A nanobody against a bacterial cyclophilin-like domain

A tryptophan on a β-strand was the most distinctive residue of this site on a bacterial cyclophilin-like domain-containing protein. Around it lay three tyrosines, two phenylalanines, a glutamate and two short glycine-containing loops.

The target sequence was: MIVTVNGHDLELELADNRSAQALVDLVGTEGLTLTMEDYGGFEKVGLLPQRLHADDEQITTGPGDVILYQGDKLAIYDGTNSWSFTRLGRITGVGEQELRQVLGPGDISATLRRSGTEG

The starting nanobody, numbered sequentially rather than by an antibody scheme, was: QVQLVETGGGLVQPGGSLRLSCTASGFTLRGPITTWYRQAPGKQRELVAVIGGLDDRTNYTDSVRGRFTISRDNTKNMVYLQMNSLKPEDTAVYYCNVYHTESWGQGTQVTVSS

Backbone model:
Amino acid sequence: MIVTVNGHDLELELADNRSAQALVDLVGTEGLTLTMEDYGGFEKVGLLPQRLHADDEQITTGPGDVILYQGDKLAIYDGTNSWSFTRLGRITGVGEQELRQVLGPGDISATLRRSGTEG
Amino acid sequence: QVQLVETGGGLVQPGGSLRLSCTASGFTLRGPITTWYRQAPGKQRELVAVIGGLDDRTNYTDSVRGRFTISRDNTKNMVYLQMNSLKPEDTAVYYCNVYHTESWGQGTQVTVSS
Repeated sequence: MIVTVNGHDLELELADNRSAQALVDLVGTEGLTLTMEDYGGFEKVGLLPQRLHADDEQITTGPGDVILYQGDKLAIYDGTNSWSFTRLGRITGVGEQELRQVLGPGDISATLRRSGTEG
Repeated sequence: QVQLVETGGGLVQPGGSLRLSCTASGFTLRGPITTWYRQAPGKQRELVAVIGGLDDRTNYTDSVRGRFTISRDNTKNMVYLQMNSLKPEDTAVYYCNVYHTESWGQGTQVTVSS
């Protein structure tokens, strides 16, 4: 899956679970754009247009982790947090400093789309 | 269940200092992001300072940067807000919170007045 933030395409390697599959289905062939709020410089969090299946467990995040919070929020992490989440995947192919620069300060708009389906 | 208690508030003159403390019972503050908020009368609650879970990375709202320092003491399970060079506009009830939890303590009043 591809996540586009601030003009940069980032690869999201999806977890092998029902919740990640539900995200793929929600994104569909048309894609999904979210407004995401910055939380203290540690994560960007956006409300999904519908609730997804969640299997919450205690998770410690790191930069690049993408999680489902409370079934209806998607978060992209740029820091460490230990909380009850469902794992959706991880942004790959970039280092931590590059990721932080791409995400930048403040709120963002993120567009999610399926890999190889952009055509 | 998370229970948070804020202490350390008081009346102080402009330019003064206070240290606020956040304690939790039945819950460790080492893992989750912990945030200090404040709410002045008639205003919305605003983020002041944040400290990361395991990496101790910090961030601040611009109006307090350089004057306030958030820190964590894992041996005492406490998070602090050191407030220096206090100004009248810092007057508010201060709350600590753990990652978007709906559980709020009663807060601690900080009043900066000559």

All structures were computed, and every effect on binding was judged from a modelled interface rather than measured.

Initially, the binder's CDR1 lay against target residues N81, S82 and W83, reaching across to Y39 and F42. CDR2 met the G40–G41 and D78–T80 loop segments, while CDR3 faced E43 and the surrounding aromatics. Each variant was made from, and compared with, the reference, meaning the best design so far.

Predicted binding by the P32M variant trailed that of the reference by a wide margin. P32 in CDR1 had rested against the target's W83, whereas with methionine the complex could not be modelled reliably. Proline both restrains a backbone and offers a compact surface to an aromatic ring, and a flexible methionine probably supplied neither service.

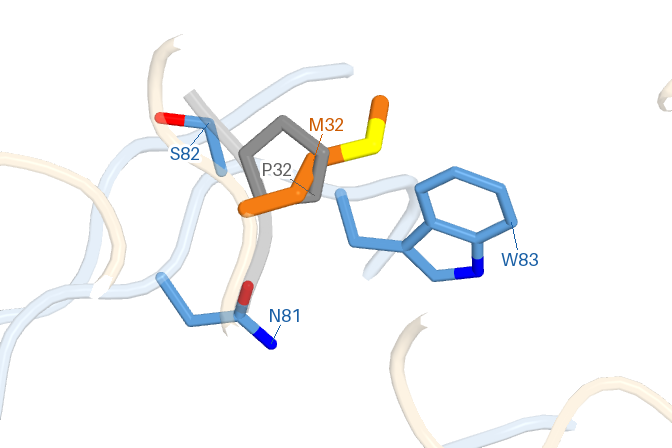
P32M near target N81, S82 and W83, with the old side chain gray, the new one orange and target residues blue. Only one of the repeated predictions is pictured each time, with dashes for its possible hydrogen bonds; a bond that most other predictions lack is treated as absent in the text.

G31H looked like a downgrade in predicted binding. The backbone of G31 in CDR1 had made two hydrogen bonds to target S82, one of them main chain to main chain. Histidine only grazed N81 and S82, and new contacts from binder L29 to target Q58 and W83 did not compensate. A side chain here seemed to hinder the backbone's close approach.

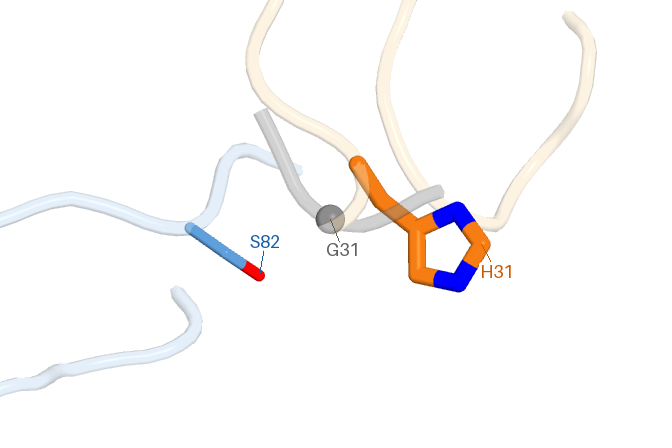
G31H beside target S82.

With F27G and Y99L together, the binder was expected to hold the target less strongly. F27 in CDR1 had touched target W83, and glycine lost that contact. Y99 in CDR3 had nestled among target Y39, E43, Y69, N81, W83 and F85, hydrogen bonding to E43 and Y77; leucine reached only W83. Binder I33 and T35 also lost hold of target Y39, and binder D55 lost its hydrogen bond to T80. This variant alone could not apportion the damage.

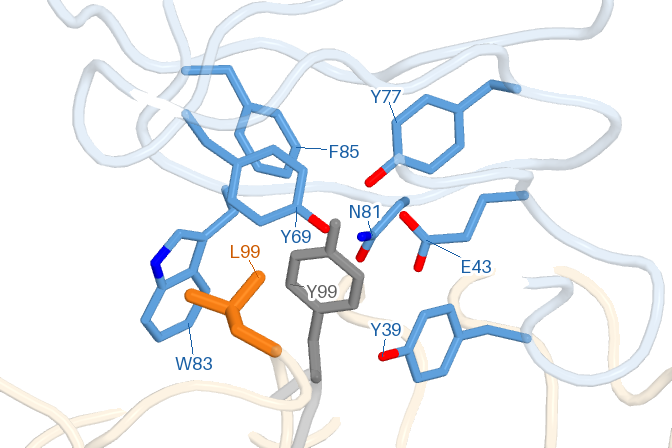
Y99L among target Y39, E43, Y69, Y77, N81, W83 and F85.

All told, the V50L variant was predicted to bind about as well as the reference. V50 in CDR2 had lain against target G40 and F42, and the longer leucine also reached Y39. There was evidently room for another carbon, but the added contact brought no clear benefit and the mutation was not kept.

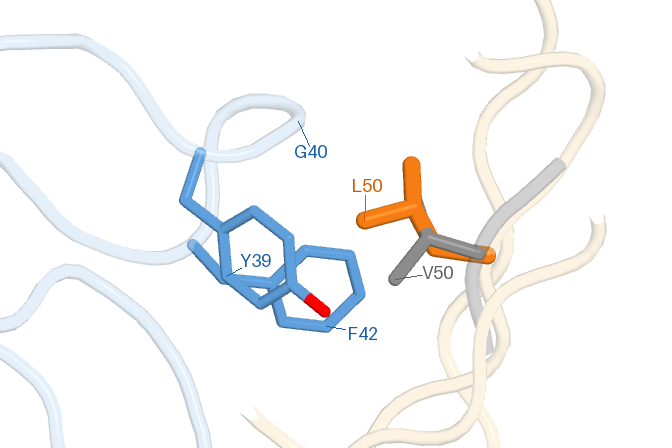
V50L against target Y39, G40 and F42.

The predicted effect of E102D was that binding became neither stronger nor weaker. Neither acid at this CDR3 position made lasting contact with the target, so shortening the side chain while preserving its charge had little to act on. The reference stayed as it was.

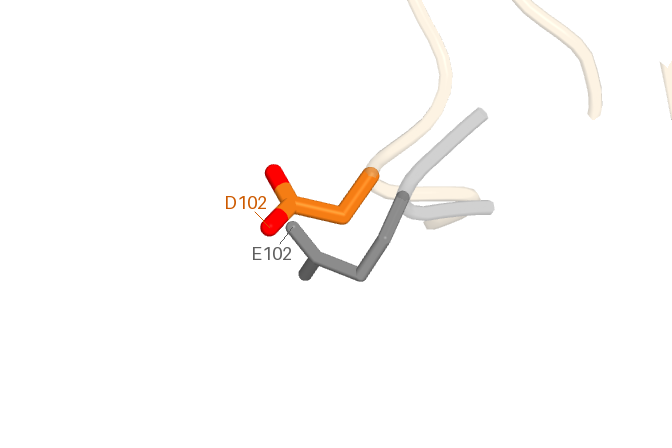
E102D, with no target residue close enough to be drawn.

Modelled binding by the T35L variant fell far below that of the reference. T35 in CDR1 had hydrogen bonded to target Y39, but leucine, with no hydroxyl, made no stable contact. Binder I33 and Y99 lost their contacts with Y39 as well, suggesting that the small polar threonine helped seat this tyrosine against several partners.

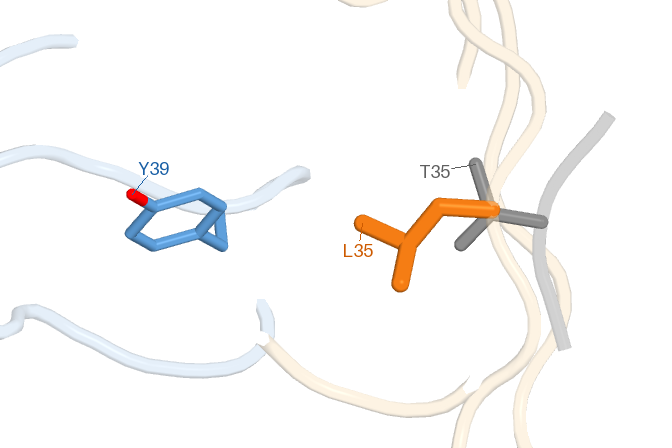
T35L beside target Y39.

Y99L on its own came out as a loss in computed binding. Of the tyrosine's many target partners, leucine retained only Y39 and E43, and it could form neither hydrogen bond. Binder H100 picked up target V45, but I33 and T35 again let go of Y39. An aliphatic side chain apparently could not replace the broad ring and its polar tip, and this mutation sufficed to weaken the prediction without F27G.

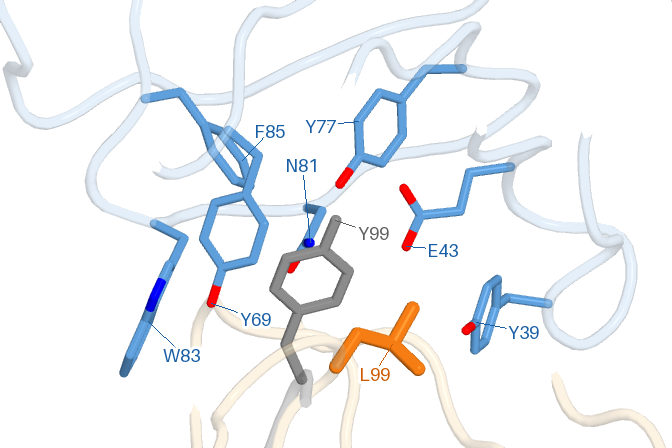
Y99L amid target Y39, E43, Y69, Y77, N81, W83 and F85.

Given both G31E and Y99F, the binder was predicted to bind much less strongly. No dependable arrangement of the complex emerged. Glutamate put a charged side chain where glycine had approached target S82, while phenylalanine removed the hydroxyl suited to bonding with E43 and Y77. Either could have been costly, and neither was tested alone.

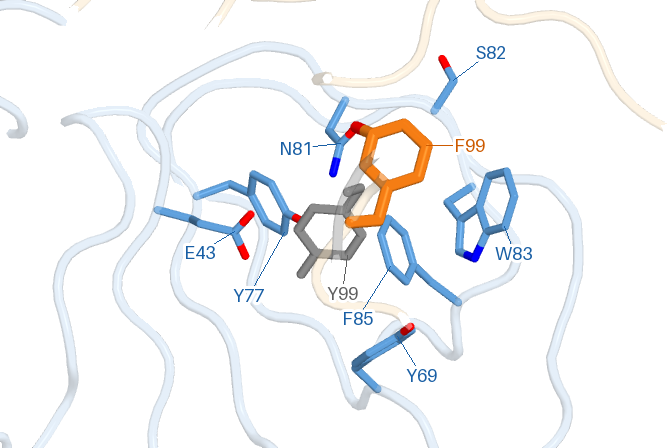
Y99F near target E43, Y69, Y77, W83 and F85.

Overall, the I33G variant was predicted to bind far more weakly. I33 in CDR1 had bridged target Y39, F42 and N81, with a backbone hydrogen bond to N81. With glycine, the binder's placement became uncertain. Removing the branched side chain probably both emptied the space between two aromatic rings and loosened the loop.

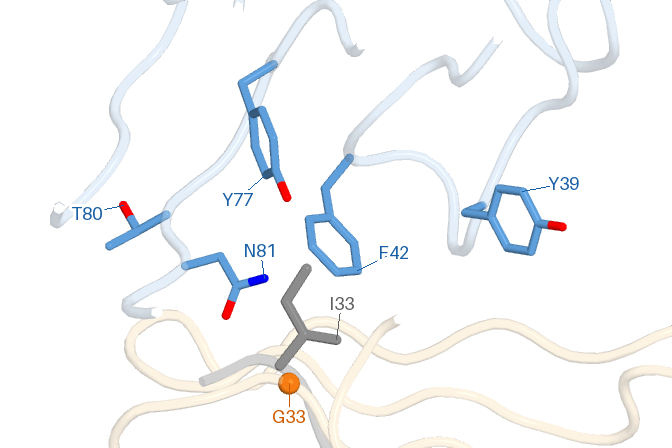
I33G near target Y39, F42 and N81.

The expected effect of R57L with N59I was much weaker binding. In CDR2, R57 had hydrogen bonded to the backbone of target G41 and D78 and leaned on F42, despite the like charge of target R100 nearby. N59 had bonded to the backbone of G40. The double variant gave no trustworthy model of the complex. Hydrocarbon side chains cannot satisfy exposed backbone groups, a plausible cause, although the two mutations were not separated.

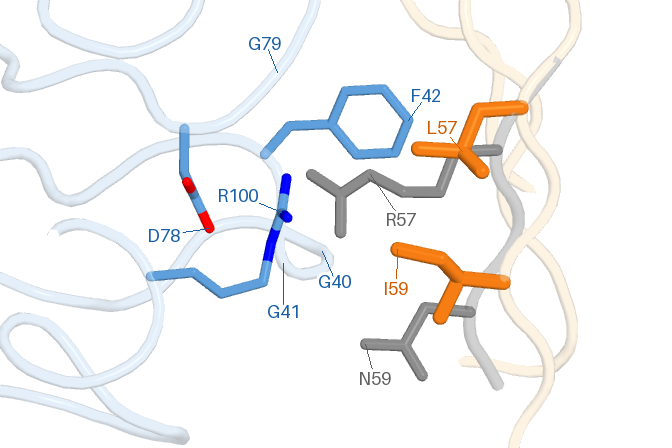
R57L and N59I facing target G40, G41, F42, D78 and R100.

Predicted binding by the variant carrying D55T and R57S fell short of the reference. D55 in CDR2 had touched and hydrogen bonded to target T80, which threonine merely brushed. S57 still met F42 but lacked arginine's bonds to G41 and D78, and binder F27 slipped off W83. Polarity without sufficient reach may have been inadequate at position 57, though D55T could also have contributed.

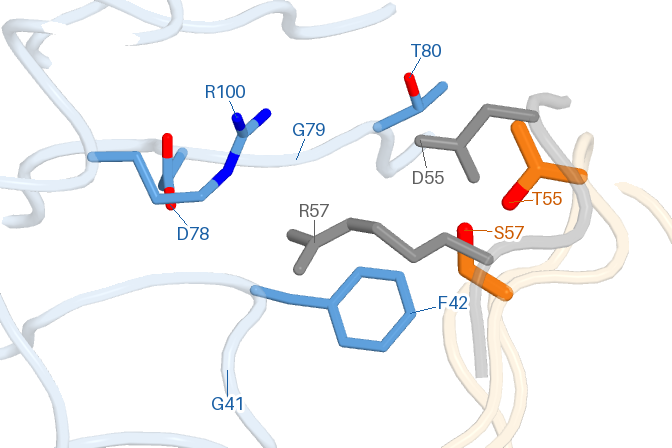
D55T and R57S near target G41, F42, D78 and T80.

G31A appeared to be a step down in modelled binding. Alanine preserved the main-chain pairing with target S82 but lost glycine's second hydrogen bond to that residue. Since even a methyl group was unfavorable, this position seemed to need glycine's small size or its conformational freedom.

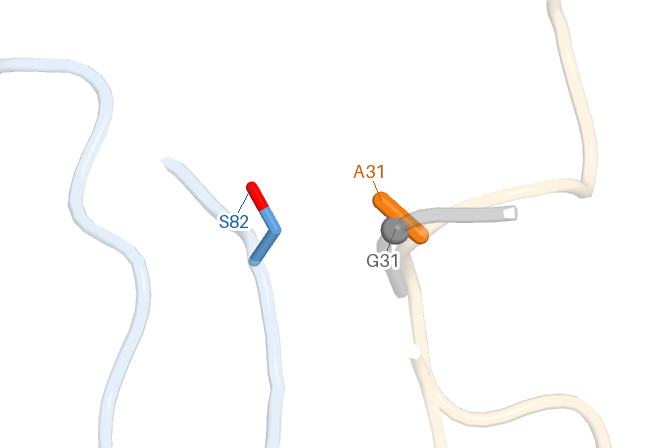
G31A beside target S82.

Once changed by Y99M, the binder was expected to bind far less strongly. Tyrosine's network around target E43, Y77 and W83 gave way to a complex that could not be placed with confidence. Like leucine, methionine lacks both ring and hydroxyl, but the contacts did not explain why it fared worse.

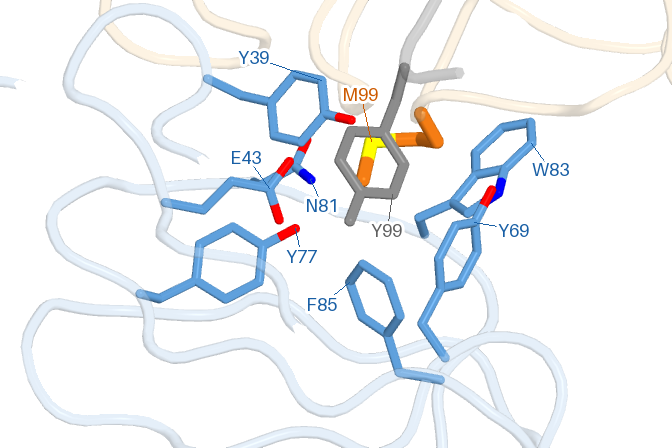
Y99M among target Y39, E43, Y69, Y77, N81, W83 and F85.

On balance, the R30I variant was computed to bind much like the reference. Neither arginine nor isoleucine at this CDR1 position engaged the target consistently, which probably explained why even the loss of a charge mattered little. The starting design remained the reference.

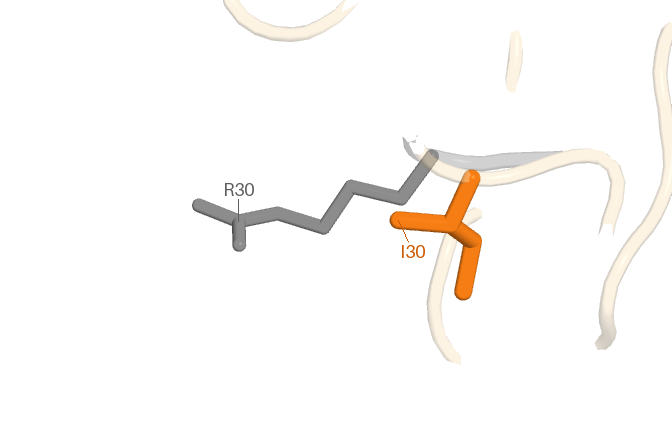
R30I, with no target residue near enough to be shown.

The predicted effect of F27I with V50L was stronger binding. I27 maintained phenylalanine's contact with target W83, L50 again added Y39 to G40 and F42, and the binder's framework residue L47 now met Y39 too. Because V50L alone had been neutral, the gain presumably came from F27I or from the pairing; F27I was never tested singly. Both mutations were carried forward in a new reference.

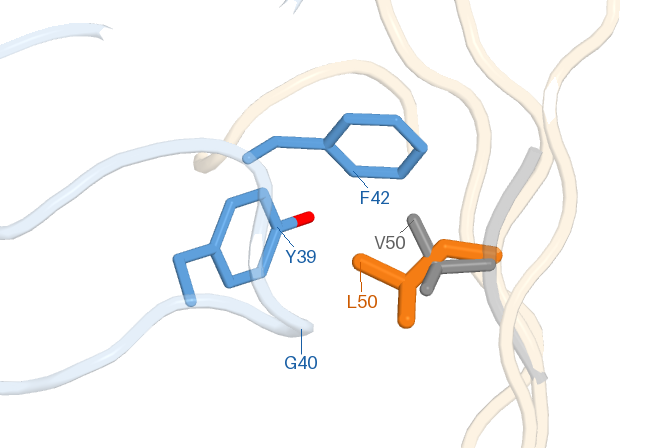
V50L beside target Y39, G40 and F42.

Predicted binding by the L54G variant surpassed that of the new reference. L54 in CDR2 had rested on target T80, which glycine scarcely touched, while T101 in the binder's CDR3 gained a contact with W83. The local contacts did not explain the improvement, though glycine may have let the loop turn more easily and the binder settle differently. L54G joined the reference.

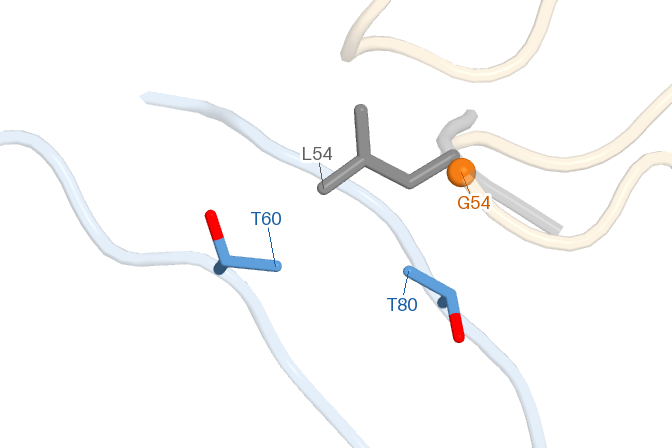
L54G near target T60 and T80.

G52L registered as a severe downgrade in computed binding. G52 in CDR2 had only skimmed target F42 and T80, whereas leucine pressed against F42 and G79. Binder R57 gained a salt bridge with target D78 but lost its bond to the G41 backbone, and binder H100 lost its bond to E43. The added bulk seemed to displace interactions worth more than those it created.

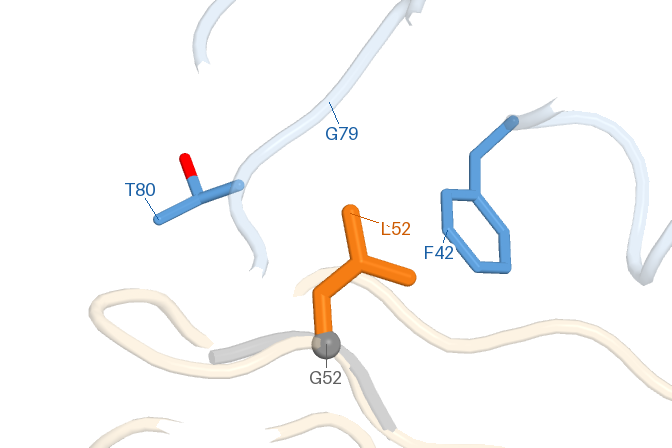
G52L against target F42, G79 and T80.

With D55M, the binder was predicted to bind more strongly. In the current reference, D55 made only glancing contact with target T80, and methionine had no persistent target partner. The neighboring binder residue D56, however, now lay against F42 and T80 and hydrogen bonded to the T80 backbone. The benefit was probably indirect, arising from a rearrangement of CDR2, and the mutation was kept.

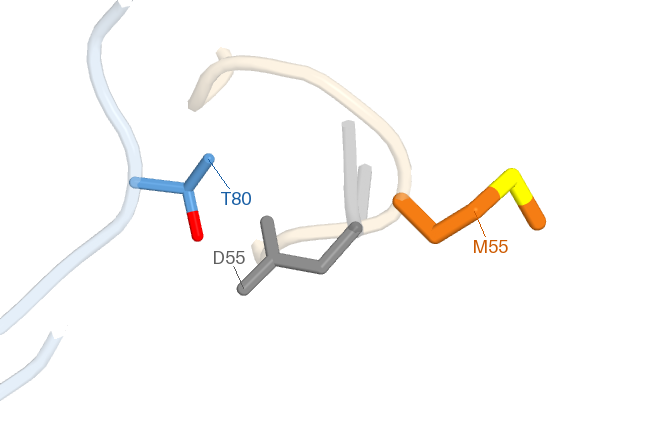
D55M near target T80.

The best design overall carried F27I, V50L, L54G and D55M. Its interface was modelled with confidence, and its predicted binding far exceeded that of the starting nanobody.

Its sequence was: QVQLVETGGGLVQPGGSLRLSCTASGITLRGPITTWYRQAPGKQRELVALIGGGMDRTNYTDSVRGRFTISRDNTKNMVYLQMNSLKPEDTAVYYCNVYHTESWGQGTQVTVSS

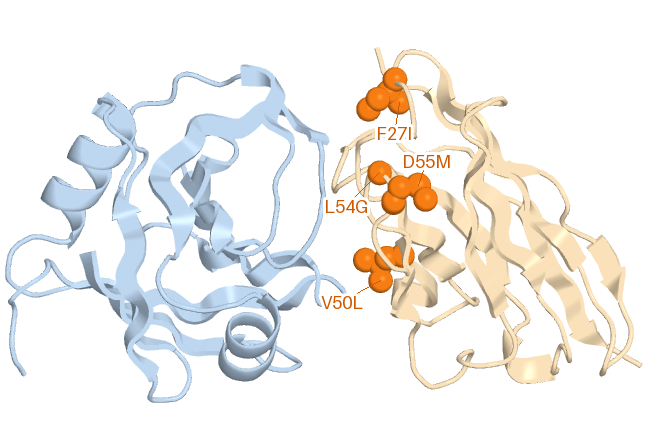
The whole final complex, with the target pale blue, the binder pale orange and side chains that differ from the start as orange spheres.

For this target, the predictions favored a binder built around Y99, its ring among the target's aromatics and its hydroxyl available to E43 and Y77. In CDR1 they favored glycine at 31 for pairing with target S82, proline at 32 against W83, a branched hydrophobic side chain at 33 between Y39 and F42, and a small hydrogen-bonding threonine at 35 for Y39. Isoleucine at 27 and leucine at 50 suited the aromatic surface when introduced together.

In CDR2, the favored designs kept R57 and N59 as hydrogen-bond donors to the target's loop backbone, although these were tested only in double variants. They also had glycines at 52 and 54, and methionine at 55, with D56 engaging target T80. Positions 30 and 102 tolerated the substitutions tried. The predictions argued against any side chain at 31, bulk at 35 or 52, loss of the side chain at 33, flexible methionine at 32 and aliphatic replacements for Y99.